# A nanobody on the helix and strand of a STAS domain

The surface this nanobody covers is made of a largely hydrophobic helix, a neighboring strand and the loops beside them. It belongs to a STAS domain-containing protein from Propionispora. All structures and outcomes here are computed from models of the interface, with nothing measured.

Target: MSIWSKLDFRQVTITVSGEMFAEHVDMLKHNLLDRLQYGYHRVLLDMNSVREFPVSLIAVLAELRQRFAKHGGELVIDYQNGMIREWDS

Starting nanobody: QVQLVESGGGLVQAGASLRLSCAASGSISSSSIVAAGWYRQAPGKQRELVAAISWSSGSTNYADSVKGRFTISRDRAKNMVYLQMNSLKPEDTAVYYCNFWYTRGGYLTDSWGQGTQVTVSS

Folding the sequences together gives this model.
């Protein structure tokens, strides 16, 4: 798994690629919480290059989207360009 | 837009069982749903994960505090998710929220229900 970030007009783009396993979910969670704590309340999570991820990521993303919203911001998740894929555990 | 309606909450004695249900309706199709889950929030505490389920594979994830007692399941034909809660304890008292994740216009997004109260008396 790879994580990349880009700053553009107070929006942070975080790009994740490859296969994501359970241990990577914690890494991503902490990265996103750090961005929120540092004052970046608008984050684009680009997951278009992610092939698979565990259902535990969804639980984390659900909590995080609520936290971003409480700060007046937004966590936006770009995934598979709108195509629906089956998720594996 | 998308509407989620929880049901099945209530007041029960410790050791009892409850089954929560959540139906997703509106501008959502079963083919766009990616995952669903249940969260809970007790007074003065942060909302926490209880259980999540992958829509296609059925793979599950549970909070440690509910493993062995709670079971999440889904009905893909009805766009429904369920939480079977057995051996309930007073510490399970909370408002329970369902959450669905789905794709729309190239984005992965979610919706939340309004919540259903579960109260477990000793």
């Amino acid at each position: 798994m790879s994580i990349w970030s880009k700053l553009d007009f107070r929006q942070v783009t975080i790009t994740v690629s490859g296969e994501m396993f359970a241990e990577h979910v914690d890494m991503l969670k902490h990265n996103l919480l750090d961005r929120l704590q540092y004052g970046y309340h608008r984050v684009l999570l680009d997951m278009n290059s992610v092939r698979e991820f565990p259902v535990s990521l969804i639980a984390v993303l659900a909590e995080l989207r609520q936290r971003f919203a409480k700060h007046g911001g937004e966590l936006v998740i770009d995934y598979q360009n709108g195509m629906i894929r089956e998720w594996d555990s | 837009q998308v509407q989620l309606v929880e049901s099945g909450g209530g007041l029960v004695q410790a050791g009892a069982s409850l089954r929560l249900s959540c139906a997703a309706s509106g501008s959502i199709s079963s083919s766009s749903i990616v995952a669903a889950g249940w969260y809970r929030q007790a007074p003065g505490k942060q909302r926490e994960l209880v259980a999540a389920i992958s829509w296609s594979s059925g793979s599950t994830n549970y909070a440690d505090s509910v493993k062995g007692r709670f079971t999440i399941s889904r009905d893909r034909a009805k766009n429904m998710v369920y939480l079977q809660m057995n051996s309930l304890k007073p510490e399970d008292t909370a408002v329970y929220y369902c959450n669905f994740w789905y794709t729309r216009g190239g984005y992965l997004t979610d919706s939340w229900g309004q919540g259903t109260q579960v109260t477990v008396s000793s």

Numbering runs sequentially along each chain, without an antibody scheme. Replacements are always in the binder, and each variant is compared with the working design, the best so far.

At the start, the binder's CDR3 lays Trp101 across the target's helix and pairs Asp110 with target Arg65. Binder Gly106 and Leu108 make backbone hydrogen bonds to target Tyr79 and Ile77. CDR1, CDR2 and the framework cover more of the helix.

## The CDR loops and the helical face

Problem: What does S31P/S56T do in CDR1 and CDR2?

Solution: It ranks about level with the starting design, which stays. Neither position holds a steady target contact before or after, which may be why both tolerate the change.

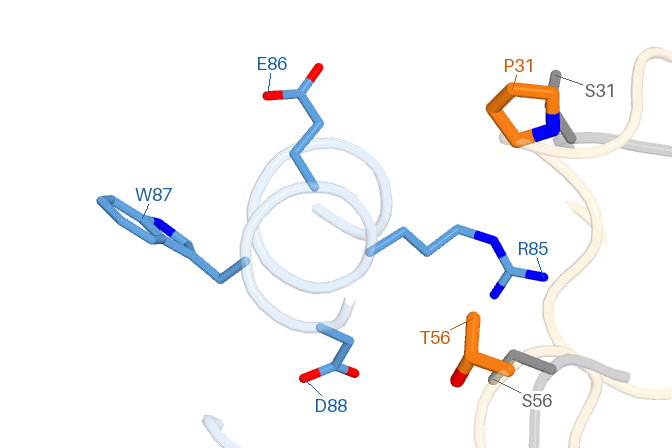
S56T and S31P near target Arg85 to Asp88, with old side chains gray, new ones orange and target residues blue. The close-ups each come from a single predicted structure, whose polar contacts are dashed; some don't hold up in repeat predictions, and the text doesn't count them.

Problem: How does I53Y/S57R/G106Q fare?

Solution: The predicted effect is neutral, and the working design stands. Binder Arg57 gains a salt bridge to target Glu52, while Tyr53, like the isoleucine, only grazes Val55. Gln106 keeps its backbone bond, hydrogen-bonds to target Asp78 and touches Gln80. Exposed polar contacts compete with water, so they may add little.

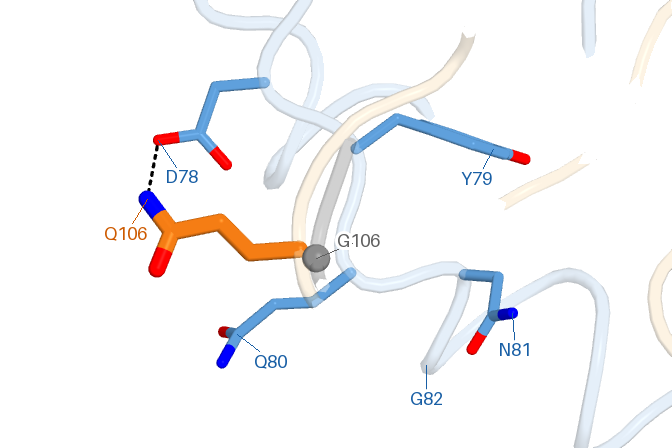
G106Q beside target Asp78 to Gly82.

Problem: What comes of S54D/W101F?

Solution: This variant is predicted to bind far more tightly and becomes the working design. Binder Asp54 meets target Val55 as serine did. Phe101 keeps the tryptophan's contacts with target Ile58, Leu61, Ala62 and Arg65, losing Ile77. The smaller ring may sit more comfortably against the helix, though the two replacements are not separated.

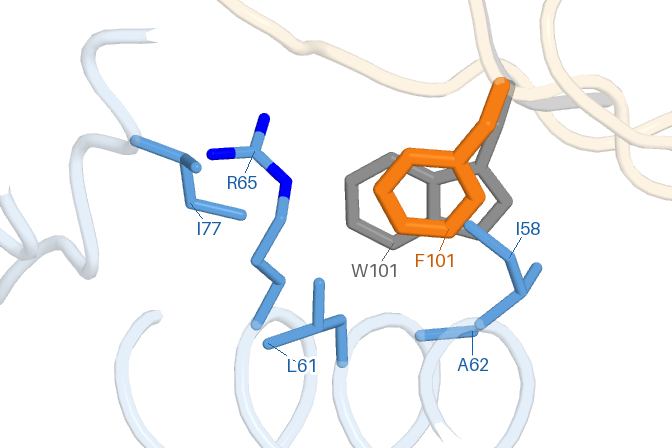
W101F among target Ile58, Leu61, Ala62, Arg65 and Ile77.

## CDR3 along the strand

Problem: Where does I53M/Y107M/T109L rank?

Solution: It ranks higher, and all three replacements carry forward. Binder Met107 keeps target Val76 but gives up Asp78, and Leu109 trades a hydrogen bond to target Arg65 for a glancing touch. Met53 still only brushes target Val55, and Asp54 loosens from it. Methionine suits a nonpolar neighbor like Val76, but these thinner contacts do not explain the gain.

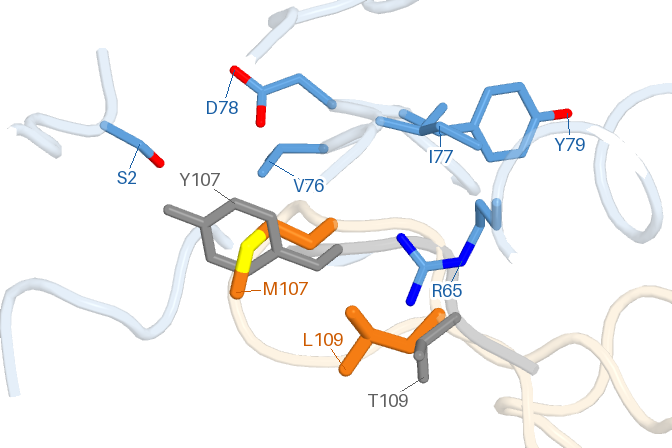
Y107M and T109L with target Ser2, Arg65 and Val76 to Tyr79.

Problem: What happens with D54F/M107Y?

Solution: The ranking is essentially unchanged, so neither is kept. Binder Phe54 spreads over target Phe53, Pro54, Val55 and Ile58, and Tyr107 regains Asp78. Either both changes matter little or they offset each other.

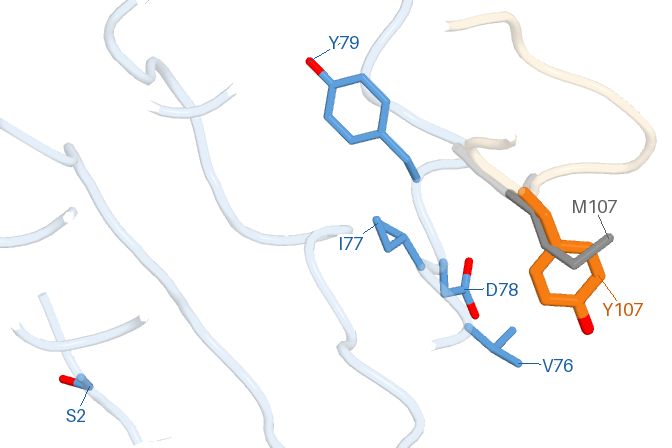
M107Y beside target Ser2 and Val76 to Tyr79.

Problem: How does A52T/L108I compare?

Solution: It scores far below the working design. No reliable pose emerges, so its contacts are unknown. Binder Ala52 lay close to target Val55, and Leu108 rested against Ile77 and Tyr79. Both new side chains branch next to the backbone, which could crowd either site.

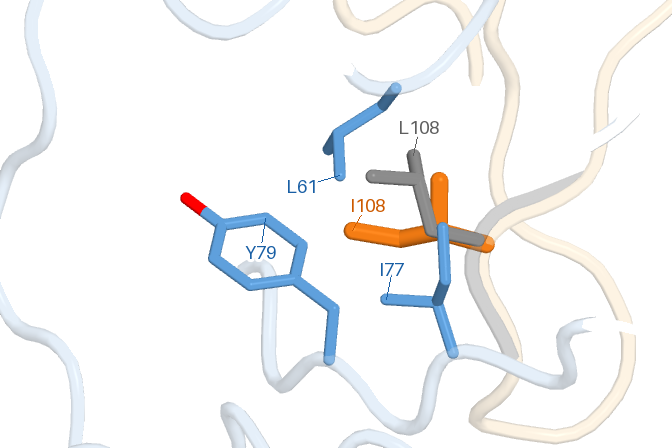
L108I laid onto the earlier pose, with target Leu61, Ile77 and Tyr79.

Problem: What does G105N/D110Q do within CDR3?

Solution: The predicted effect is strongly negative. The binder adopts a different pose, with Gln110 hydrogen-bonding to target Tyr79 and the Val50 backbone and touching Gln80. Position 105 has no steady contact either way. Losing the charge that paired with target Arg65 plausibly unseats the loop.

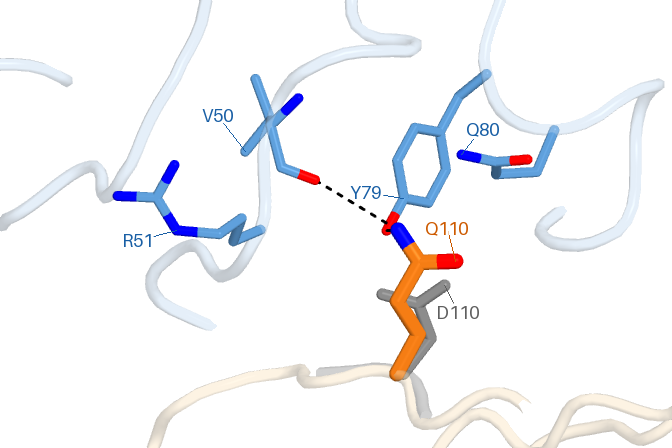
D110Q near target Val50, Arg51, Tyr79 and Gln80, with the old binder laid onto the new pose.

Problem: And S31G/L108Y?

Solution: This pair ranks far lower. The model cannot place it with confidence. Binder Ser31 only skimmed target Asn81, so the likelier cause is tyrosine fitting poorly where Leu108 met Ile77 and Tyr79.

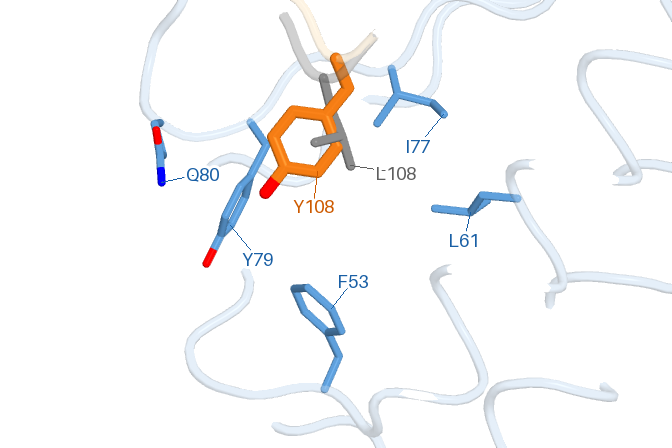
L108Y with target Phe53, Leu61, Ile77, Tyr79 and Gln80.

## CDR2 and the base of CDR3

Problem: What is the effect of D54F/D110I?

Solution: Predicted binding is much weaker, and no dependable pose is found. Binder Phe54 was tolerated earlier, which points to Ile110, a side chain unable to form the salt bridge with target Arg65.

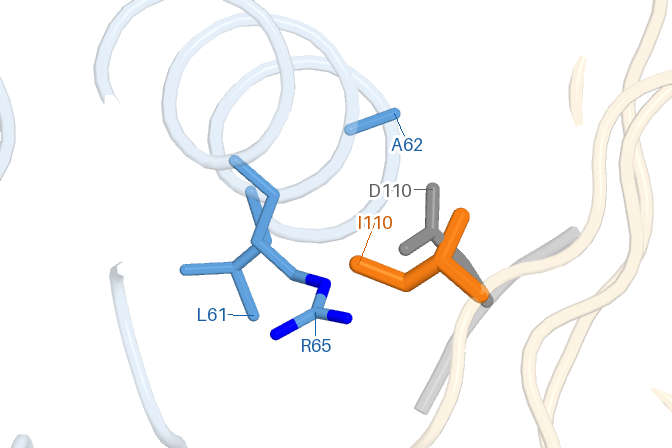
D110I laid onto the earlier pose, with target Leu61, Ala62 and Arg65.

Problem: How does A52Y/G105W rank?

Solution: Far worse than the working design. Binder Tyr52 reaches target Ile58 and Ala59, while Trp105 finds no steady partner. Binder Val34, Tyr39 and Arg47 also gain contacts on the helix, but Met107 loses target Val76. The added bulk may tilt the binder at the expense of its hold on the strand.

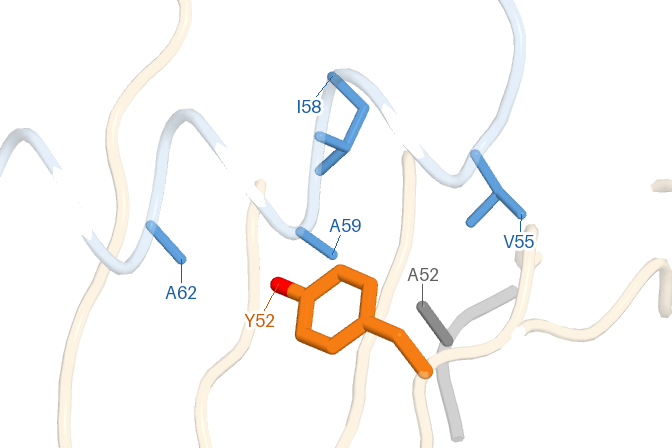
A52Y beside target Val55, Ile58, Ala59 and Ala62.

Problem: What follows from D54F/S57G?

Solution: It scores above the working design and takes its place. Where Asp54 only grazed target Val55, Phe54 covers Phe53, Pro54, Val55 and Ile58, a nonpolar patch that suits a ring. Position 57 stays out of steady contact. Since Phe54 brought no gain alongside Tyr107, either Gly57 helps the loop settle or that tyrosine masked a benefit.

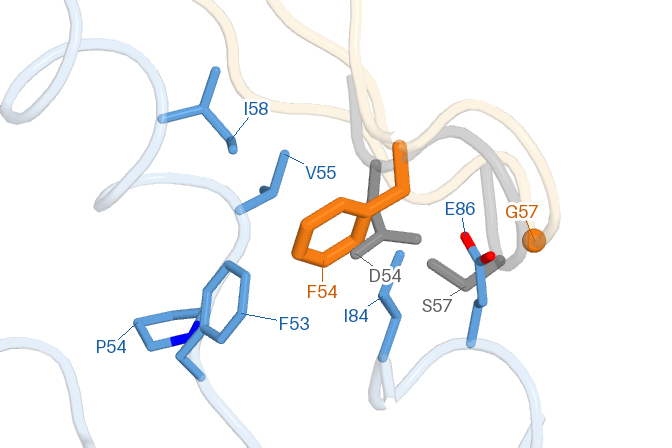
D54F and S57G with target Phe53, Pro54, Val55, Ile58, Ile84 and Glu86.

Problem: What about G58N/D110G?

Solution: The variant ranks much lower, and its pose is uncertain. Binder Gly58 had no steady contact, whereas Asp110 held target Arg65, so the missing carboxylate is the likelier cause.

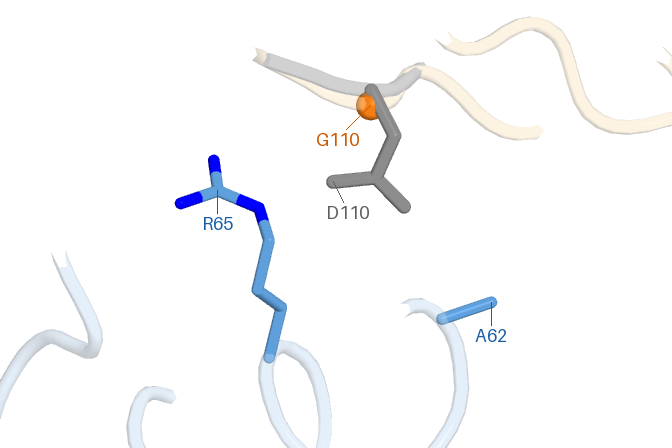
D110G laid onto the earlier pose, with target Ala62 and Arg65.

Problem: How does N61D/D110G do?

Solution: It too scores far below the working design, without a trustworthy pose. Binder Asn61 lay against target Val55 and Ser56, where a charge may be unwelcome. The recurring loss of Asp110 could also be enough.

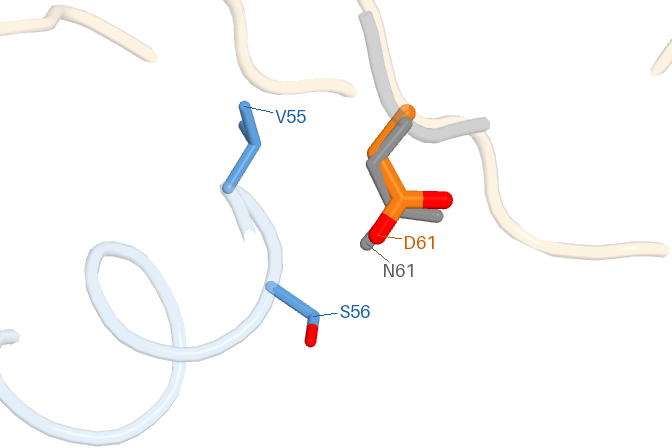
N61D beside target Val55 and Ser56.

## The rim and center of the interface

Problem: Where does V34A/L109E land?

Solution: It ranks lower. Binder position 34 has no steady contact either way, and Glu109, like leucine, only brushes target Arg65, forming no salt bridge. Binder Phe54 gains target Trp87 and Asp88, and Ser59 hydrogen-bonds to Asp88. These contacts leave the decline unexplained.

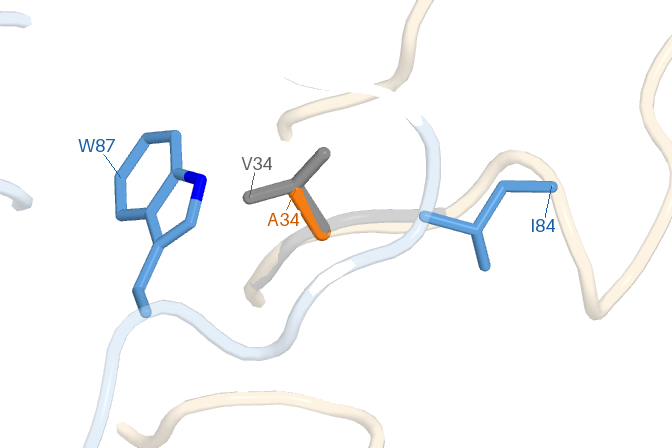
V34A near target Ile84 and Trp87.

Problem: What does A35L/G106A/D110Y bring?

Solution: A large negative predicted effect, with no convincing pose. Binder Ala35 sat against target Ile58, where leucine may not fit, and Gly106 bonded to the Tyr79 backbone. Tyr110 also lacks the charge for target Arg65, so the causes cannot be untangled.

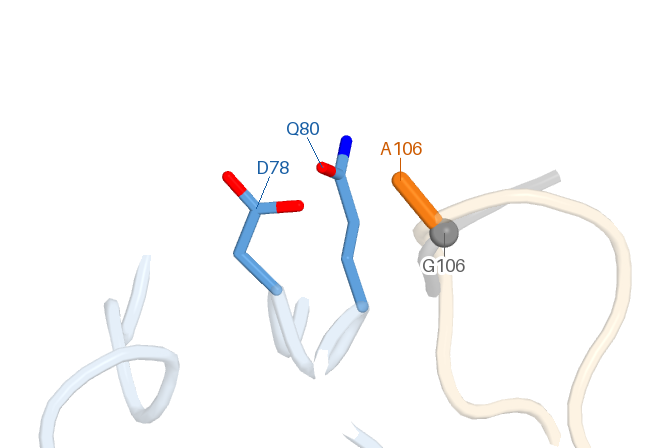
G106A laid onto the earlier pose, with target Asp78 and Gln80.

Problem: How does A52L/G106Y compare?

Solution: It is predicted to bind far more weakly. Binder Leu52 presses on target Val55, Ile58 and Ala59, where alanine lightly touched the first two. Tyr106 keeps the backbone bond and adds target Gln80. Position 106 accepted glutamine earlier, while every larger residue at 52 has accompanied a steep drop, suggesting crowding at the helix.

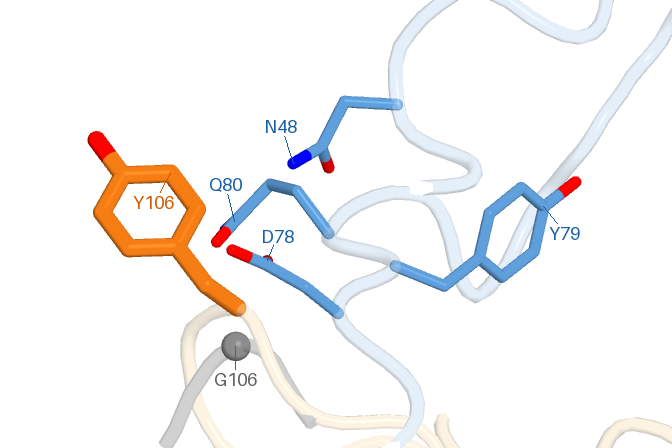
G106Y with target Asn48, Asp78, Tyr79 and Gln80.

Problem: What results from F101L/L108N?

Solution: The pair ranks far worse, and the model settles on no firm pose. Leu101 removes the ring that spanned the target's helix, and Asn108 puts a polar group where leucine met target Ile77 and Tyr79. Either could undermine the hydrophobic center.

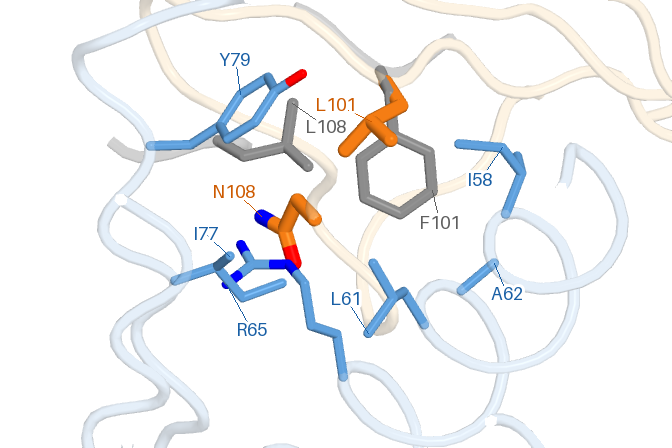
F101L and L108N laid onto the earlier pose, with target Ile58, Leu61, Ala62, Arg65, Ile77 and Tyr79.

Problem: How does S59I/G106I score?

Solution: Below the working design. Binder Ile59 contacts target Val55 and Glu86, where serine only skimmed Val55. Ile106 retains the backbone bond and adds target Gln80. Nonpolar side chains may suit these polar neighbors poorly.

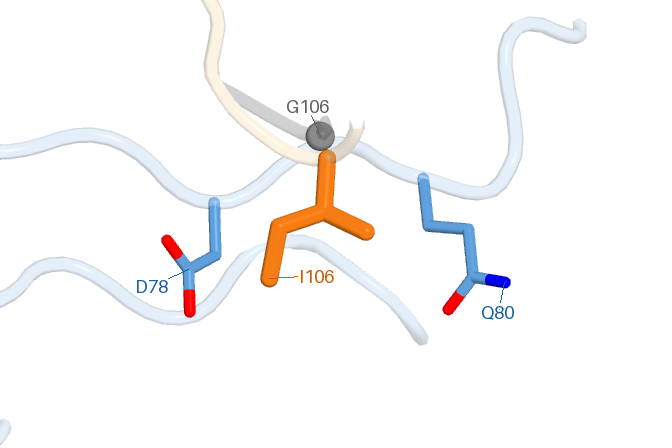
G106I beside target Asp78 and Gln80.

Problem: What happens with F54S/S59R/F101W?

Solution: It ranks far lower. Binder Ser54 gives up the nonpolar patch, only grazing target Val55, and Arg59 lightly touches Val55 and Asp88. Trp101 regains target Ile77 and Leu108 adds a backbone hydrogen bond to Arg65, but binder Asn61 loses Val55 and Trp112 loses Gln66. The drop fits a preference for phenylalanine at 54, 101 or both, though Arg59 may contribute.

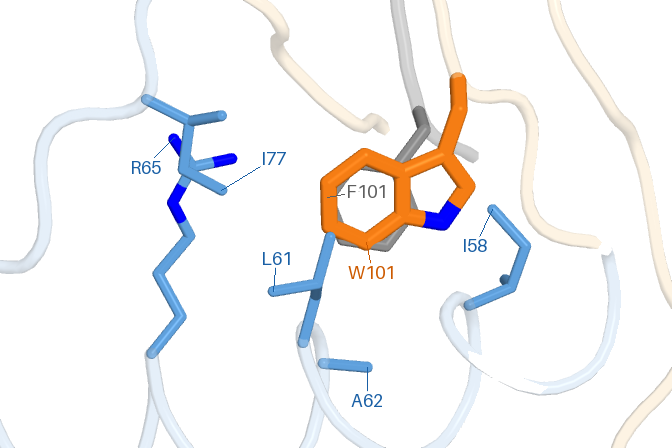
F101W among target Ile58, Leu61, Ala62, Arg65 and Ile77.

## What this target wants

The best design is the one reached with D54F/S57G. It differs from the start by I53M/S54F/S57G/W101F/Y107M/T109L, has a confidently modeled interface and is predicted to bind far more tightly.

Final nanobody: QVQLVESGGGLVQAGASLRLSCAASGSISSSSIVAAGWYRQAPGKQRELVAAMFWSGGSTNYADSVKGRFTISRDRAKNMVYLQMNSLKPEDTAVYYCNFFYTRGGMLLDSWGQGTQVTVSS

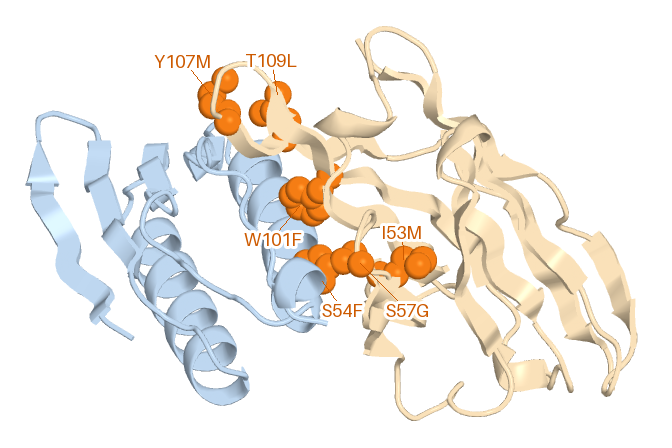
The final complex, with the target pale blue, the binder pale orange and side chains that differ from the start as orange spheres.

Every variant changes several residues, so preferences at single positions are inferences. On the helix, the predictions favor Phe101 across target Ile58, Leu61, Ala62 and Arg65, and Phe54 on the patch around Val55. They favor a small Ala52, and they retain Ala35, Tyr39, Leu49, Asn61 and Trp112 as the surrounding contacts.

Along the strand, they favor Leu108 against target Ile77 and Tyr79, Met107 on Val76, and the backbone hydrogen bonds from binder positions 106 and 108. The key charge appears to be Asp110 opposite target Arg65, since every variant lacking it ranks far lower.

The predictions argue against removing that charge, enlarging position 52, replacing Leu108 or putting bulky nonpolar groups at 106. Extra contacts alone are a poor guide here: the favored design combines well-fitted hydrophobic side chains, backbone pairing and the salt bridge to Arg65.